# Nanobody substitutions against a four-helix bundle, trial by trial

The target is a four-helix bundle protein from Flavobacteriales, and the binder is a nanobody, a single antibody domain that usually grips its target through three variable loops, CDR1 to CDR3. Nothing here was tested at the bench: the structures and the changes in binding are all model predictions. Residues are numbered sequentially along each chain.

Target sequence: MPSIKFLKKEINNSIGEIIEDVYTWQLSNPNSDLKKSDLIIDKAISVFDDLILKIHKNRKEGKNNGFKIIKEDLNSAIVELNNSLSKLS

Starting nanobody: QVQLQESGGGLVQAGGSLRLSCAASGSSISDYSLGWYRQAPGKQRELVAHSGSDGKTLYADSVKGRFTISRDNAKNTVYLQMNSLKPEDTAVYYCNAWSLFQTGPAGVYWGQGTQVTVSS

Computed backbone of the complex, before any changes:
């Protein structure tokens, strides 16, 4: 079973990669309106904070399936964030 | 949380050089991805330089070869060395940092900006 430390690292790396992809897009699109790409960053940060909060809540409550649910939530968020990123012109 | 303060802006002749500084407090910059944005009046803000937490640097095509982003962890400061300045480089320059903290709120942080004016 992966540790809380390992799960937090996985969340950090996955969300961090999406944010770095947005910055790469912004560098390649200097004259574009940055509003939509900034919203992707804001959403990614919100997802990160929410998942960390769920880890702390699961630790307090000792739920058996909590890590599985959190990882499923991460995977769903990554799909949604990547879809939003692909829609930037 | 980190607080960012830019300095080093001013008036400079075309072809000249300027070094912007962004002093950080509250956290070490070694944990952050860092960037410099600029915004000219009536224009969209644009990213001009990025320094990832892994040390990789990236630049907008309009500044490649002229601008260099760098870090001084001992001074907790990020720099933008701007050479061969052109009038189109005239803008307010903003320092930016982001990190995902595993034990606290994540965020994107901005400085107040410093004006760079390049005269012909």
């Amino acid at each position: 079973m992966p540790s809380i430390k390992f799960l937090k690292k996985e969340i950090n790396n996955s969300i961090g990669e999406i944010i770095e992809d947005v910055y790469t897009w912004q560098l390649s699109n200097p004259n574009s309106d940055l509003k939509k790409s900034d919203l992707i960053i804001d959403k990614a940060i919100s997802v990160f904070d929410d998942l960390i909060l769920k880890i702390h809540k699961n630790r307090k409550e000792g739920k058996n399936n909590g890590f599985k649910i959190i990882k499923e939530d991460l995977n769903s968020a990554i799909v949604e964030l990547n879809n939003s990123l692909s829609k930037l012109s | 949380q980190v607080q960012l303060q830019e300095s080093g802006g001013g008036l400079v002749q075309a072809g000249g050089s300027l070094r912007l500084s962004c002093a950080a407090s509250g956290s070490s910059i070694s944990d952050y991805s860092l960037g410099w944005y600029r915004q000219a009046p009536g224009k969209q803000r644009e990213l001009v330089a990025h320094s990832g937490s892994d040390g990789k640097t990236l630049y907008a095509d309009s500044v490649k070869g002229r601008f260099t982003i760098s870090r001084d962890n001992a001074k907790n400061t990020v720099y933008l060395q701007m050479n061969s300045l052109k009038p189109e480089d005239t803008a307010v320059y903003y320092c930016n940092a982001w990190s995902l903290f595993q034990t606290g709120p994540a965020g994107v942080y901005w400085g107040q900006g410093t004006q760079v004016t390049v005269s012909s």

In the modelled starting complex, the nanobody lay mainly against the target's helices. CDR3 supplied much of the contact: Trp98 covered the target's Ile19 and Tyr23, Leu100 sat against Ile15, Ile19 and Phe48, and Val108 met Ile45. Gln102 rested on Lys8, while Ala106 touched Phe48 and made a backbone hydrogen bond to Asp49. From CDR2, His50 hydrogen-bonded to the target's Glu20 and leaned on Tyr23, and Leu58 touched Leu27. The framework took part too. Tyr37 hydrogen-bonded to Gln26 and met Leu34, Leu47 lay across Tyr23, Gln26 and Leu27, and Gln44 and Glu46 reached the loop residues Asp33 and Pro30.

## Trial 1: Q102V

The first substitution, Q102V, fell in CDR3. Its predicted affinity was lower than that of the starting design, which therefore remained the running best.

Gln102 had rested against the target's Lys8. The model gave no reliable placement for Val102, so its contacts cannot be described. Valine lacks glutamine's polar group, which may matter beside a charged lysine, but the contacts alone do not settle the point.

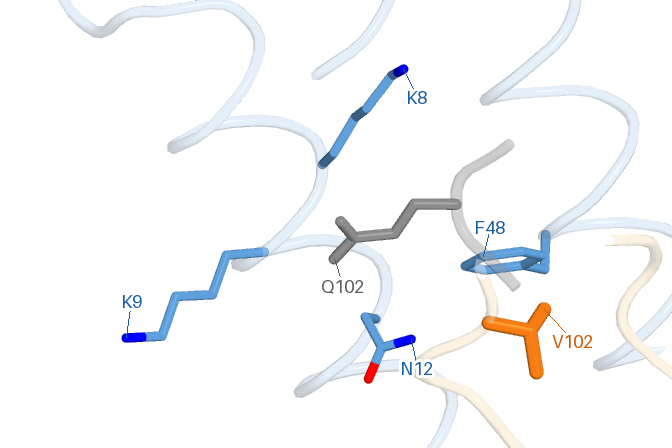
Close-up of Q102V laid onto the earlier design's pose, with the old side chain in gray, the new one in orange and target residues Lys8, Lys9, Asn12 and Phe48 in blue. Only one of the repeated predictions is pictured each time, with dashes for its possible hydrogen bonds; the description keeps to bonds found in a majority of the models.

## Trial 2: Q102D

At the same CDR3 position, Q102D was tried on the starting design. It too was predicted to bind more weakly, and Gln102 stayed in place.

An acidic side chain might be expected to suit the target's positively charged Lys8, yet the prediction went the other way. The placement of Asp102 was unreliable, so the contacts offer no explanation.

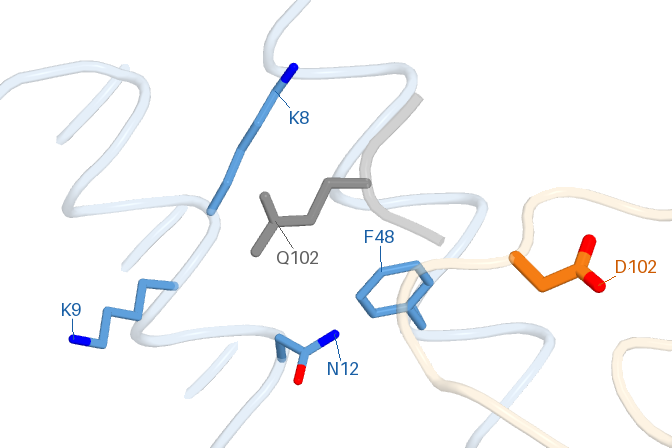
Close-up of Q102D laid onto the earlier design's pose, with target residues Lys8, Lys9, Asn12 and Phe48.

## Trial 3: N96Y

N96Y changed a residue near the beginning of CDR3. This variant outperformed the starting design in silico and became the running best, so Tyr96 was carried forward.

Asn96 had made only marginal contact with the target's Tyr23, whereas Tyr96 lay firmly against it. The likely reason is that an aromatic ring offers Tyr23 a larger, better matched surface than a small amide. Elsewhere, the binder's Gln44 gained contact with Leu34 and a side-chain hydrogen bond to the backbone of Ser32, and Phe101 met Phe48. In exchange, Leu100 lost Ile19 and Ala106 lost its backbone hydrogen bond to Asp49.

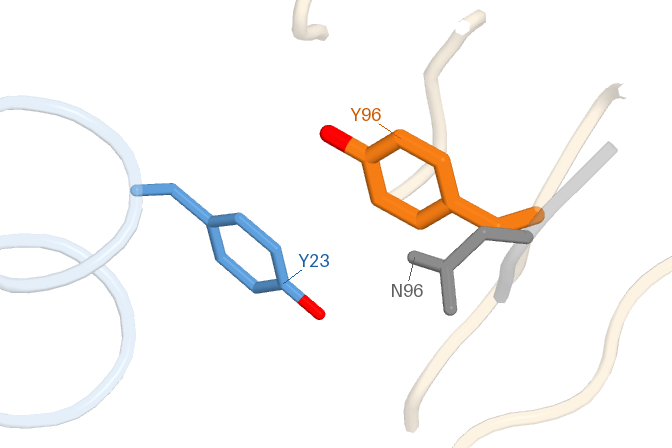
Close-up of N96Y, with target residue Tyr23.

## Trial 4: Y59R, Y96L, L100I, F101Q

Four substitutions came together: Y59R beside CDR2, and Y96L, L100I and F101Q in CDR3. Predicted binding was far weaker than that of the running best, and none was kept.

Before the change, Tyr59 only grazed the target's Leu27, but the other three did more. Tyr96 covered Tyr23, Leu100 sat against Asn12, Ile15 and Phe48, and Phe101 touched Lys8, Asn12 and Phe48. None of the replacements was placed reliably. Losing two aromatic side chains from CDR3 may have hurt, but the trial cannot say which substitution did the damage.

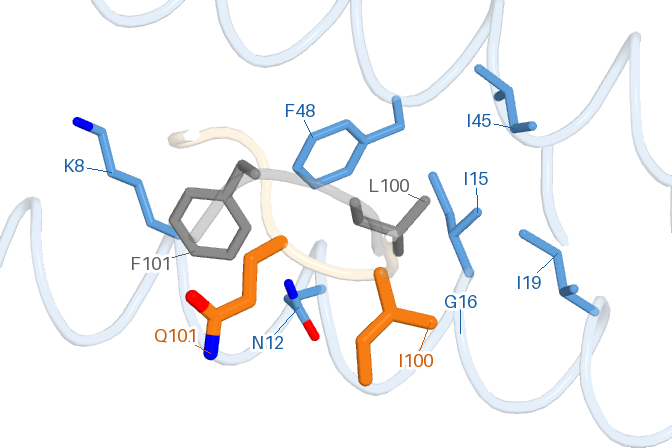
Close-up of L100I and F101Q laid onto the earlier design's pose, with target residues Lys8, Asn12, Ile15, Gly16, Ile19, Ile45 and Phe48.

## Trial 5: Y96T

Y96T altered the CDR3 tyrosine alone. The variant was less likely to bind, by the model, than the running best, which kept Tyr96.

Thr96 had no lasting contact with the target, so the cover over Tyr23 was gone. Threonine is probably too small, and lacks the aromatic ring, to replace it. The binder's Trp98 picked up a hydrogen bond to Tyr23 but lost its contacts with Gly16 and Glu20, and Gln44 came away from Leu34.

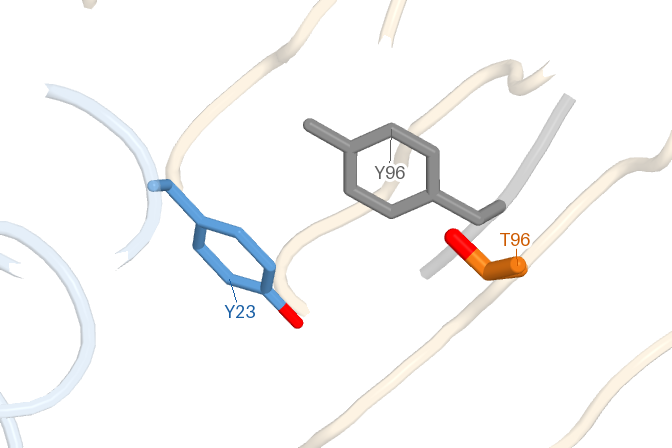
Close-up of Y96T, with target residue Tyr23.

## Trial 6: Q102V

Q102V returned, this time in a binder carrying Tyr96. Predicted affinity was essentially unchanged, and the running best kept Gln102.

In this setting Gln102 had no lasting contact to lose, while Val102 settled against the target's Ile52, one greasy side chain against another. Leu100 also regained Ile19, but Phe101 let go of Asn12 and Phe48. These gains and losses may roughly have cancelled out.

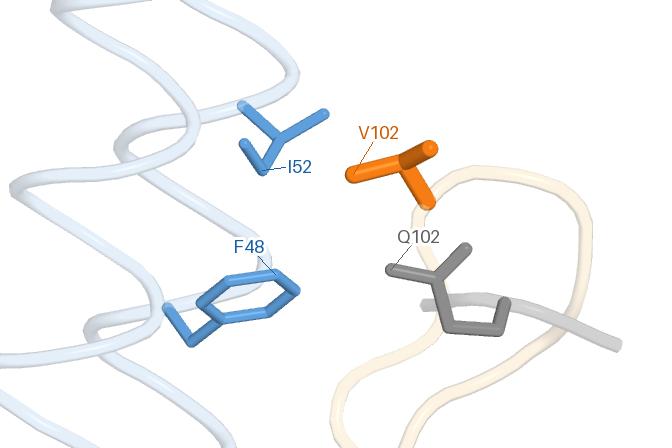
Close-up of Q102V, with the old binder laid onto the new pose and target residues Phe48 and Ile52.

## Trial 7: S33T

S33T moved attention to CDR1. Predicted affinity decreased sharply, and Ser33 stayed.

Ser33 hydrogen-bonded to the target's Glu20. Threonine also carries a hydroxyl, so losing the chemical group cannot be the cause; the added bulk may be. No trustworthy placement of Thr33 was available to test that idea.

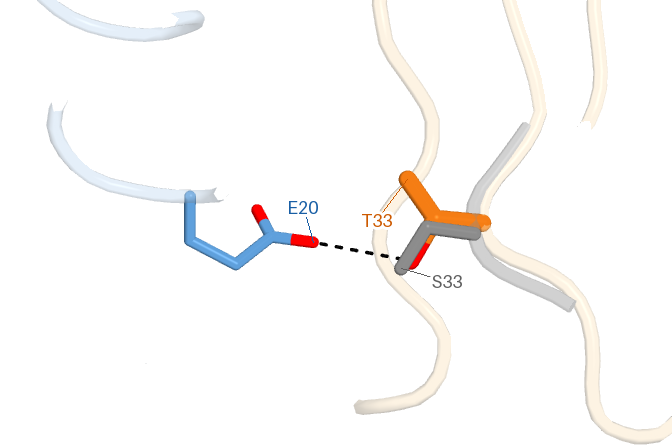
Close-up of S33T, with target residue Glu20.

## Trial 8: G52E

G52E placed an acidic side chain in CDR2, where there had been none. The variant was predicted to bind much more tightly than the running best and replaced it, carrying Glu52 forward.

Gly52 had scarcely reached the target's Glu20; Glu52 lay against it. That puts two negative charges close together, which would normally be unfavorable. Leu100 also regained contact with Ile19, but the contacts do not really explain so large a gain.

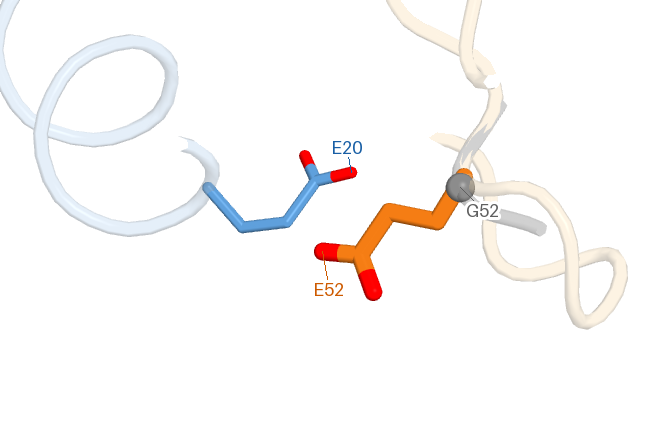
Close-up of G52E, with target residue Glu20.

## Trial 9: S33M

S33M tested CDR1 again, now alongside Glu52. It underperformed the running best by a wide margin in silico, and Ser33 was retained.

Methionine is larger than serine and has no hydroxyl, so it could not keep the side-chain hydrogen bond to the target's Glu20. Either difference might account for the drop. The model did not place Met33 with confidence.

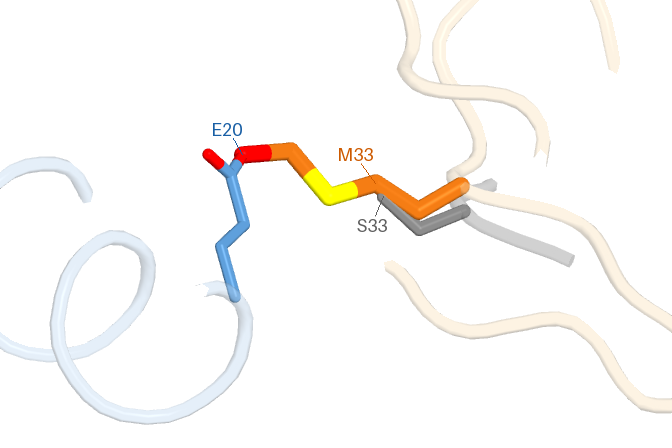
Close-up of S33M, with target residue Glu20.

## Trial 10: L100K, G107K

Two CDR3 substitutions, L100K and G107K, were made together. Predicted binding was much weaker, and both were dropped.

Leu100 had been buried among the target's Ile15, Ile19, Ile45 and Phe48. Lys100 instead lay against Asn12 and Gly16, with its backbone hydrogen-bonding to Asn12. A charged side chain is probably a poor substitute for leucine in that greasy setting. Gly107 had only brushed Ile45, and Lys107 made no lasting contact. Ala106 gained Ile45 and a backbone hydrogen bond to Asp49, while Leu47 lost Gln26. The share owed to each substitution is unknown.

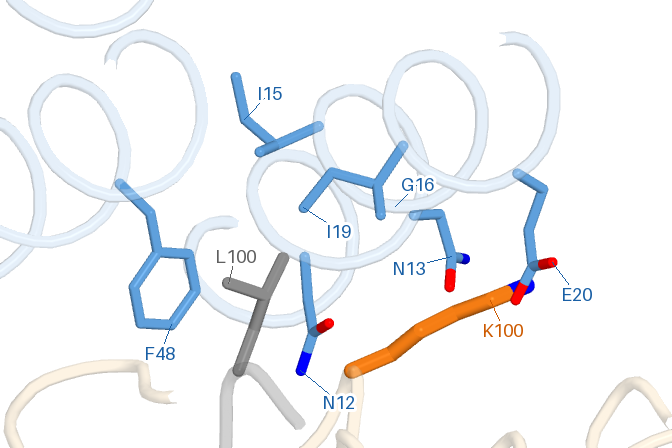
Close-up of L100K, with target residues Asn12, Asn13, Ile15, Gly16, Ile19, Glu20 and Phe48.

## Trial 11: L100R, G107P

The same two CDR3 positions changed again, as L100R and G107P. The pair was far less likely to bind than the running best, by the model, so Leu100 and Gly107 remained.

Arginine, like lysine, would bring a positive charge to the place where Leu100 met three of the target's greasy side chains and the ring of Phe48. That mismatch may have contributed, although proline at 107 cannot be ruled out. Neither new residue was placed reliably.

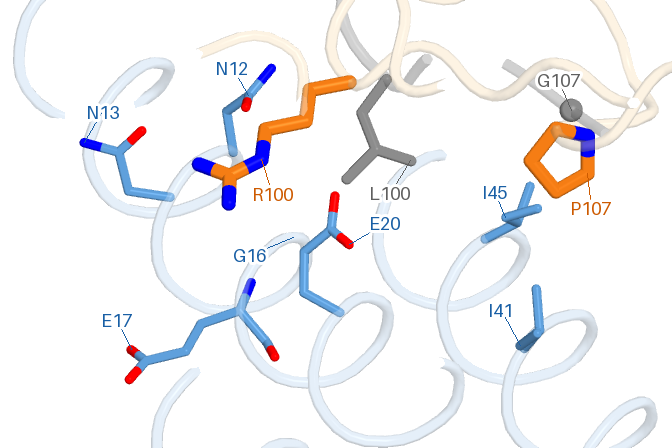
Close-up of L100R and G107P laid onto the earlier design's pose, with target residues Asn12, Asn13, Gly16, Glu17, Glu20, Ile41 and Ile45.

## Trial 12: F101N, A106S

F101N and A106S were introduced together in CDR3. Predicted affinity increased, and both substitutions passed into the new running best.

By this stage Phe101 did little more than graze the target's Asn12, and Asn101 made equally faint contact with Phe48 and Asp49. The clearer change was at 106, where Ala106's contact with Phe48 gave way to a hydrogen bond between Ser106 and Asp49. A small polar side chain plausibly suits that acidic neighbor, but the gain belongs to the pair.

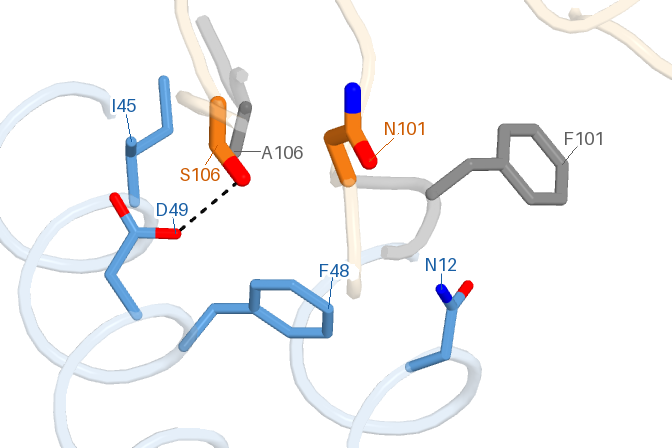
Close-up of F101N and A106S, with target residues Asn12, Ile45, Phe48 and Asp49.

## Trial 13: S33A, L58D, Y96K, S106M

This trial combined S33A in CDR1, L58D in CDR2, and Y96K and S106M in CDR3. The combination was predicted to bind far more weakly than the running best, and all four were discarded.

Ala33 merely skimmed the target's Glu20, without Ser33's hydrogen bond. Met106 touched Phe48 and Asp49 but lost the hydrogen bond to Asp49. Asp58 still met Leu27. Lys96 kept contact with Tyr23, adding a hydrogen bond to it and a salt bridge with Asp38, while the binder's Arg45 lost its own salt bridge with Asp38 and Trp98 lost Gly16. Losing two hydrogen bonds to acidic residues may have outweighed the new links, though no single substitution can be blamed.

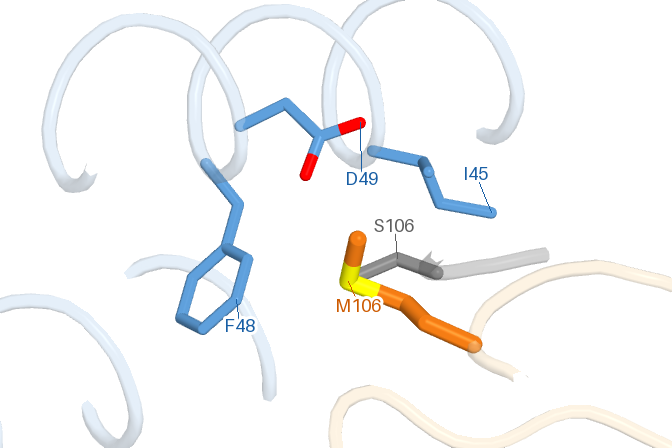
Close-up of S106M, with target residues Ile45, Phe48 and Asp49.

## Trial 14: S33F, Y96N, L100Y, G107E

Another four-part change joined S33F in CDR1 to Y96N, L100Y and G107E in CDR3. It fell far short of the running best in predicted affinity, and nothing was carried forward.

The substitutions affected Ser33's hydrogen bond to the target's Glu20, Tyr96's cover over Tyr23, and Leu100's contacts with Ile15, Ile19, Ile45 and Phe48. Gly107 had contributed little. With so many contacts disturbed and no reliable placement for the new side chains, the cause cannot be narrowed down.

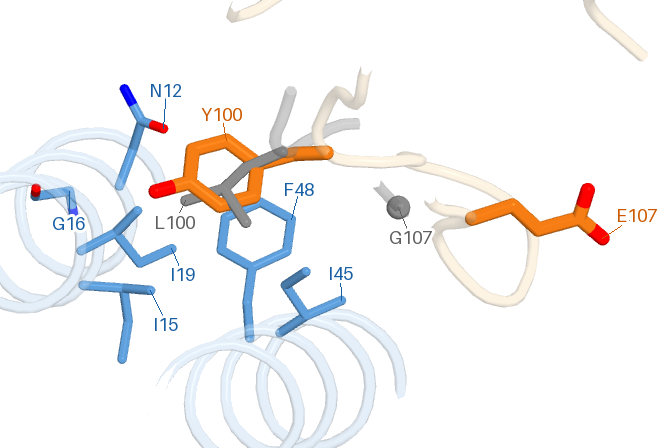
Close-up of L100Y and G107E, with target residues Asn12, Ile15, Gly16, Ile19, Ile45 and Phe48.

## Trial 15: S53T, L58G, S99R, Q102V

S53T and L58G in CDR2 were combined with S99R and Q102V in CDR3. Predicted binding was stronger than that of the running best, and all four substitutions were carried forward.

Gln102 had been resting on the target's Lys8; Val102 turned to Phe48 instead, a plausible pairing of two greasy side chains. Gly58 kept only a trace of Leu58's contact with Leu27, and Arg45 lost Leu34. Neither the old nor the new residues at 53 and 99 held lasting contact with the target. The improvement therefore cannot be assigned to any one of the four.

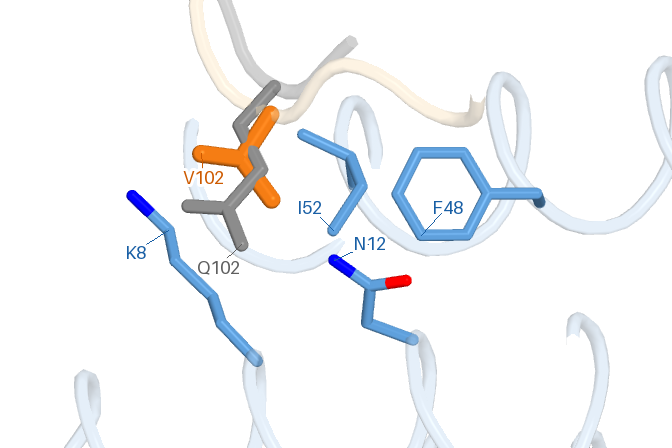
Close-up of Q102V, with target residues Lys8, Asn12, Phe48 and Ile52.

## Trial 16: E52S, T53S, Y96N, V102T

E52S and T53S in CDR2 were joined by Y96N and V102T in CDR3. The variant underperformed the running best in silico, which was left unchanged.

Ser52 only skimmed the target's Glu20, and Asn96 had similarly slight contact with Tyr23. Thr102 kept Phe48 and added Lys8, while position 53 remained without lasting contact. Ser106 gained a backbone hydrogen bond to Asp49, but Tyr37 lost its contact with Gln26. The smaller side chains at 52 and 96 may have cost useful surface; the trial does not separate them.

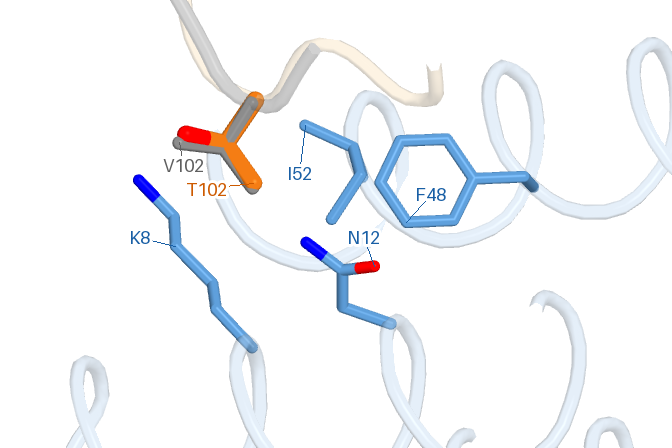
Close-up of V102T, with target residues Lys8, Asn12, Phe48 and Ile52.

## Trial 17: L100N

L100N changed the central CDR3 leucine on its own. Predicted affinity dropped steeply, and Leu100 stayed.

Leu100 was still surrounded by the target's Ile15, Ile19, Ile45 and Phe48. Asparagine is polar and probably fits poorly among them. Its placement was uncertain, but here no second substitution shared responsibility for the result.

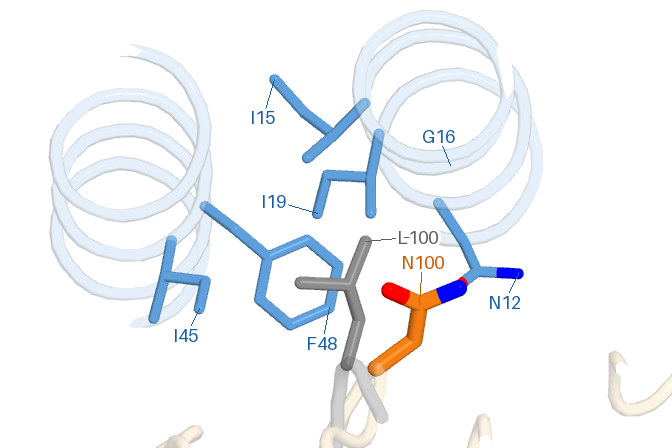
Close-up of L100N, with target residues Asn12, Ile15, Gly16, Ile19, Ile45 and Phe48.

## Trial 18: S106D

S106D was a single substitution late in CDR3. The model judged it much less likely to bind than the running best, which kept Ser106.

Ser106 hydrogen-bonded to the target's Asp49. An aspartate there would bring a second negative charge close to the first, and repulsion is a reasonable explanation. Asp106 itself was not placed reliably.

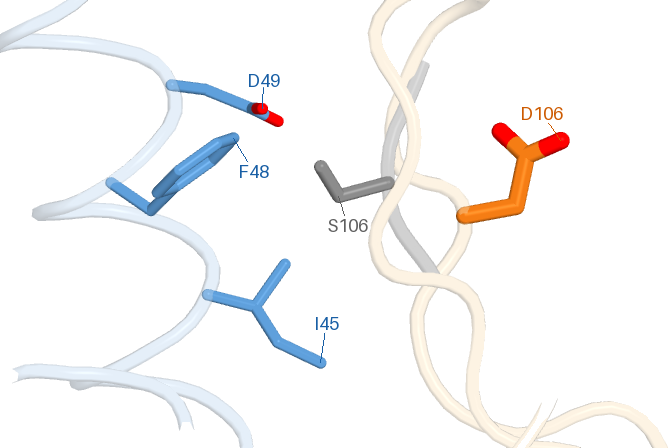
Close-up of S106D laid onto the earlier design's pose, with target residues Ile45, Phe48 and Asp49.

## Trial 19: S33R, Y59W, W98N, V102I

S33R in CDR1 and Y59W beside CDR2 were combined with W98N and V102I in CDR3. Predicted binding was weaker, and the running best stood.

Trp98 had covered the target's Gly16, Ile19, Glu20 and Tyr23; Asn98 kept only a hydrogen bond to Tyr23. Arg33 lay against Gly16 in place of Ser33's hydrogen bond to Glu20, and His50 also lost its hydrogen bond to Glu20 while gaining Leu27. There were compensations: Lys56 formed a salt bridge with Glu20, Ile102 touched Lys8 and Phe48, and Ser106 gained a backbone hydrogen bond to Asp49. Trp59 still only grazed Leu27. Losing the broad tryptophan surface may have weighed most, but the substitutions were not separated.

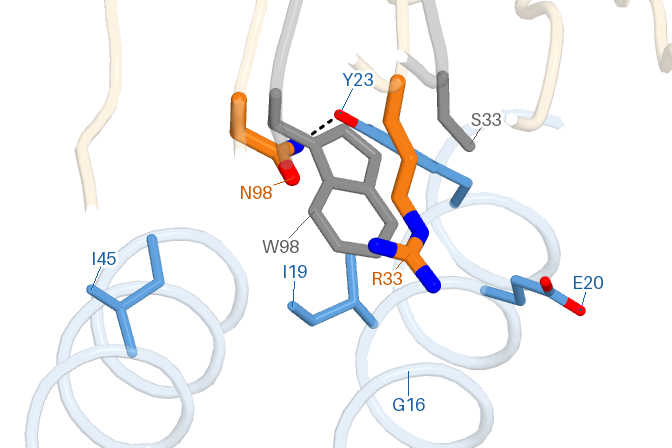
Close-up of S33R and W98N, with target residues Gly16, Ile19, Glu20, Tyr23 and Ile45.

## The overall best design

The best design was the one formed in trial 15, carrying N96Y, G52E, F101N, A106S, S53T, L58G, S99R and Q102V. Its predicted affinity was far higher than that of the starting nanobody, and its interface was modelled with confidence.

Final nanobody: QVQLQESGGGLVQAGGSLRLSCAASGSSISDYSLGWYRQAPGKQRELVAHSETDGKTGYADSVKGRFTISRDNAKNTVYLQMNSLKPEDTAVYYCYAWRLNVTGPSGVYWGQGTQVTVSS

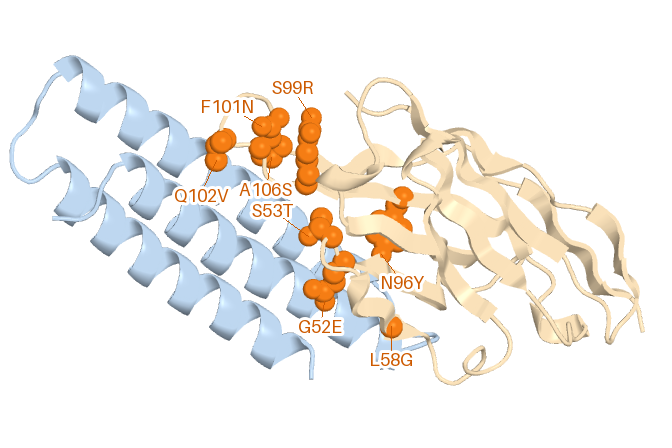
The whole final complex, with the target in pale blue, the binder in pale orange and the side chains that differ from the start shown as orange spheres.

## What this target wants from a binder

The predictions favor a greasy center with small polar contacts around it. At position 100, leucine suits the target's Ile15, Ile19, Ile45 and Phe48. Asparagine alone was sharply worse, and every combination that replaced this leucine also fell far behind. Position 96 favors tyrosine against Tyr23: it improved on asparagine, and threonine alone was worse. Trp98 provides broad contact nearby, though its replacement was tested only within a group.

Position 33 favors serine, which hydrogen-bonds to Glu20. Threonine and methionine were each far worse alone, so even a retained hydroxyl was not enough. At 106, serine suits Asp49 and aspartate should be avoided, although serine's own benefit was never separated from that of F101N.

Glutamate at 52 gave a large predicted gain by itself, despite its closeness to Glu20. It is worth keeping, but not worth turning into a general rule about charge. Position 102 depends on context: valine was worse in the starting design, neutral once Tyr96 was present, and later part of a successful group. The contributions of S53T, L58G and S99R remain unresolved.

The framework residues Tyr37, Gln44, Arg45 and Leu47, along with His50 in CDR2, also support the modelled interface, but none was varied, so their preferences are untested. Above all, the predictions advise against polar or charged side chains in place of Leu100, larger ones in place of Ser33, and added negative charge beside Asp49.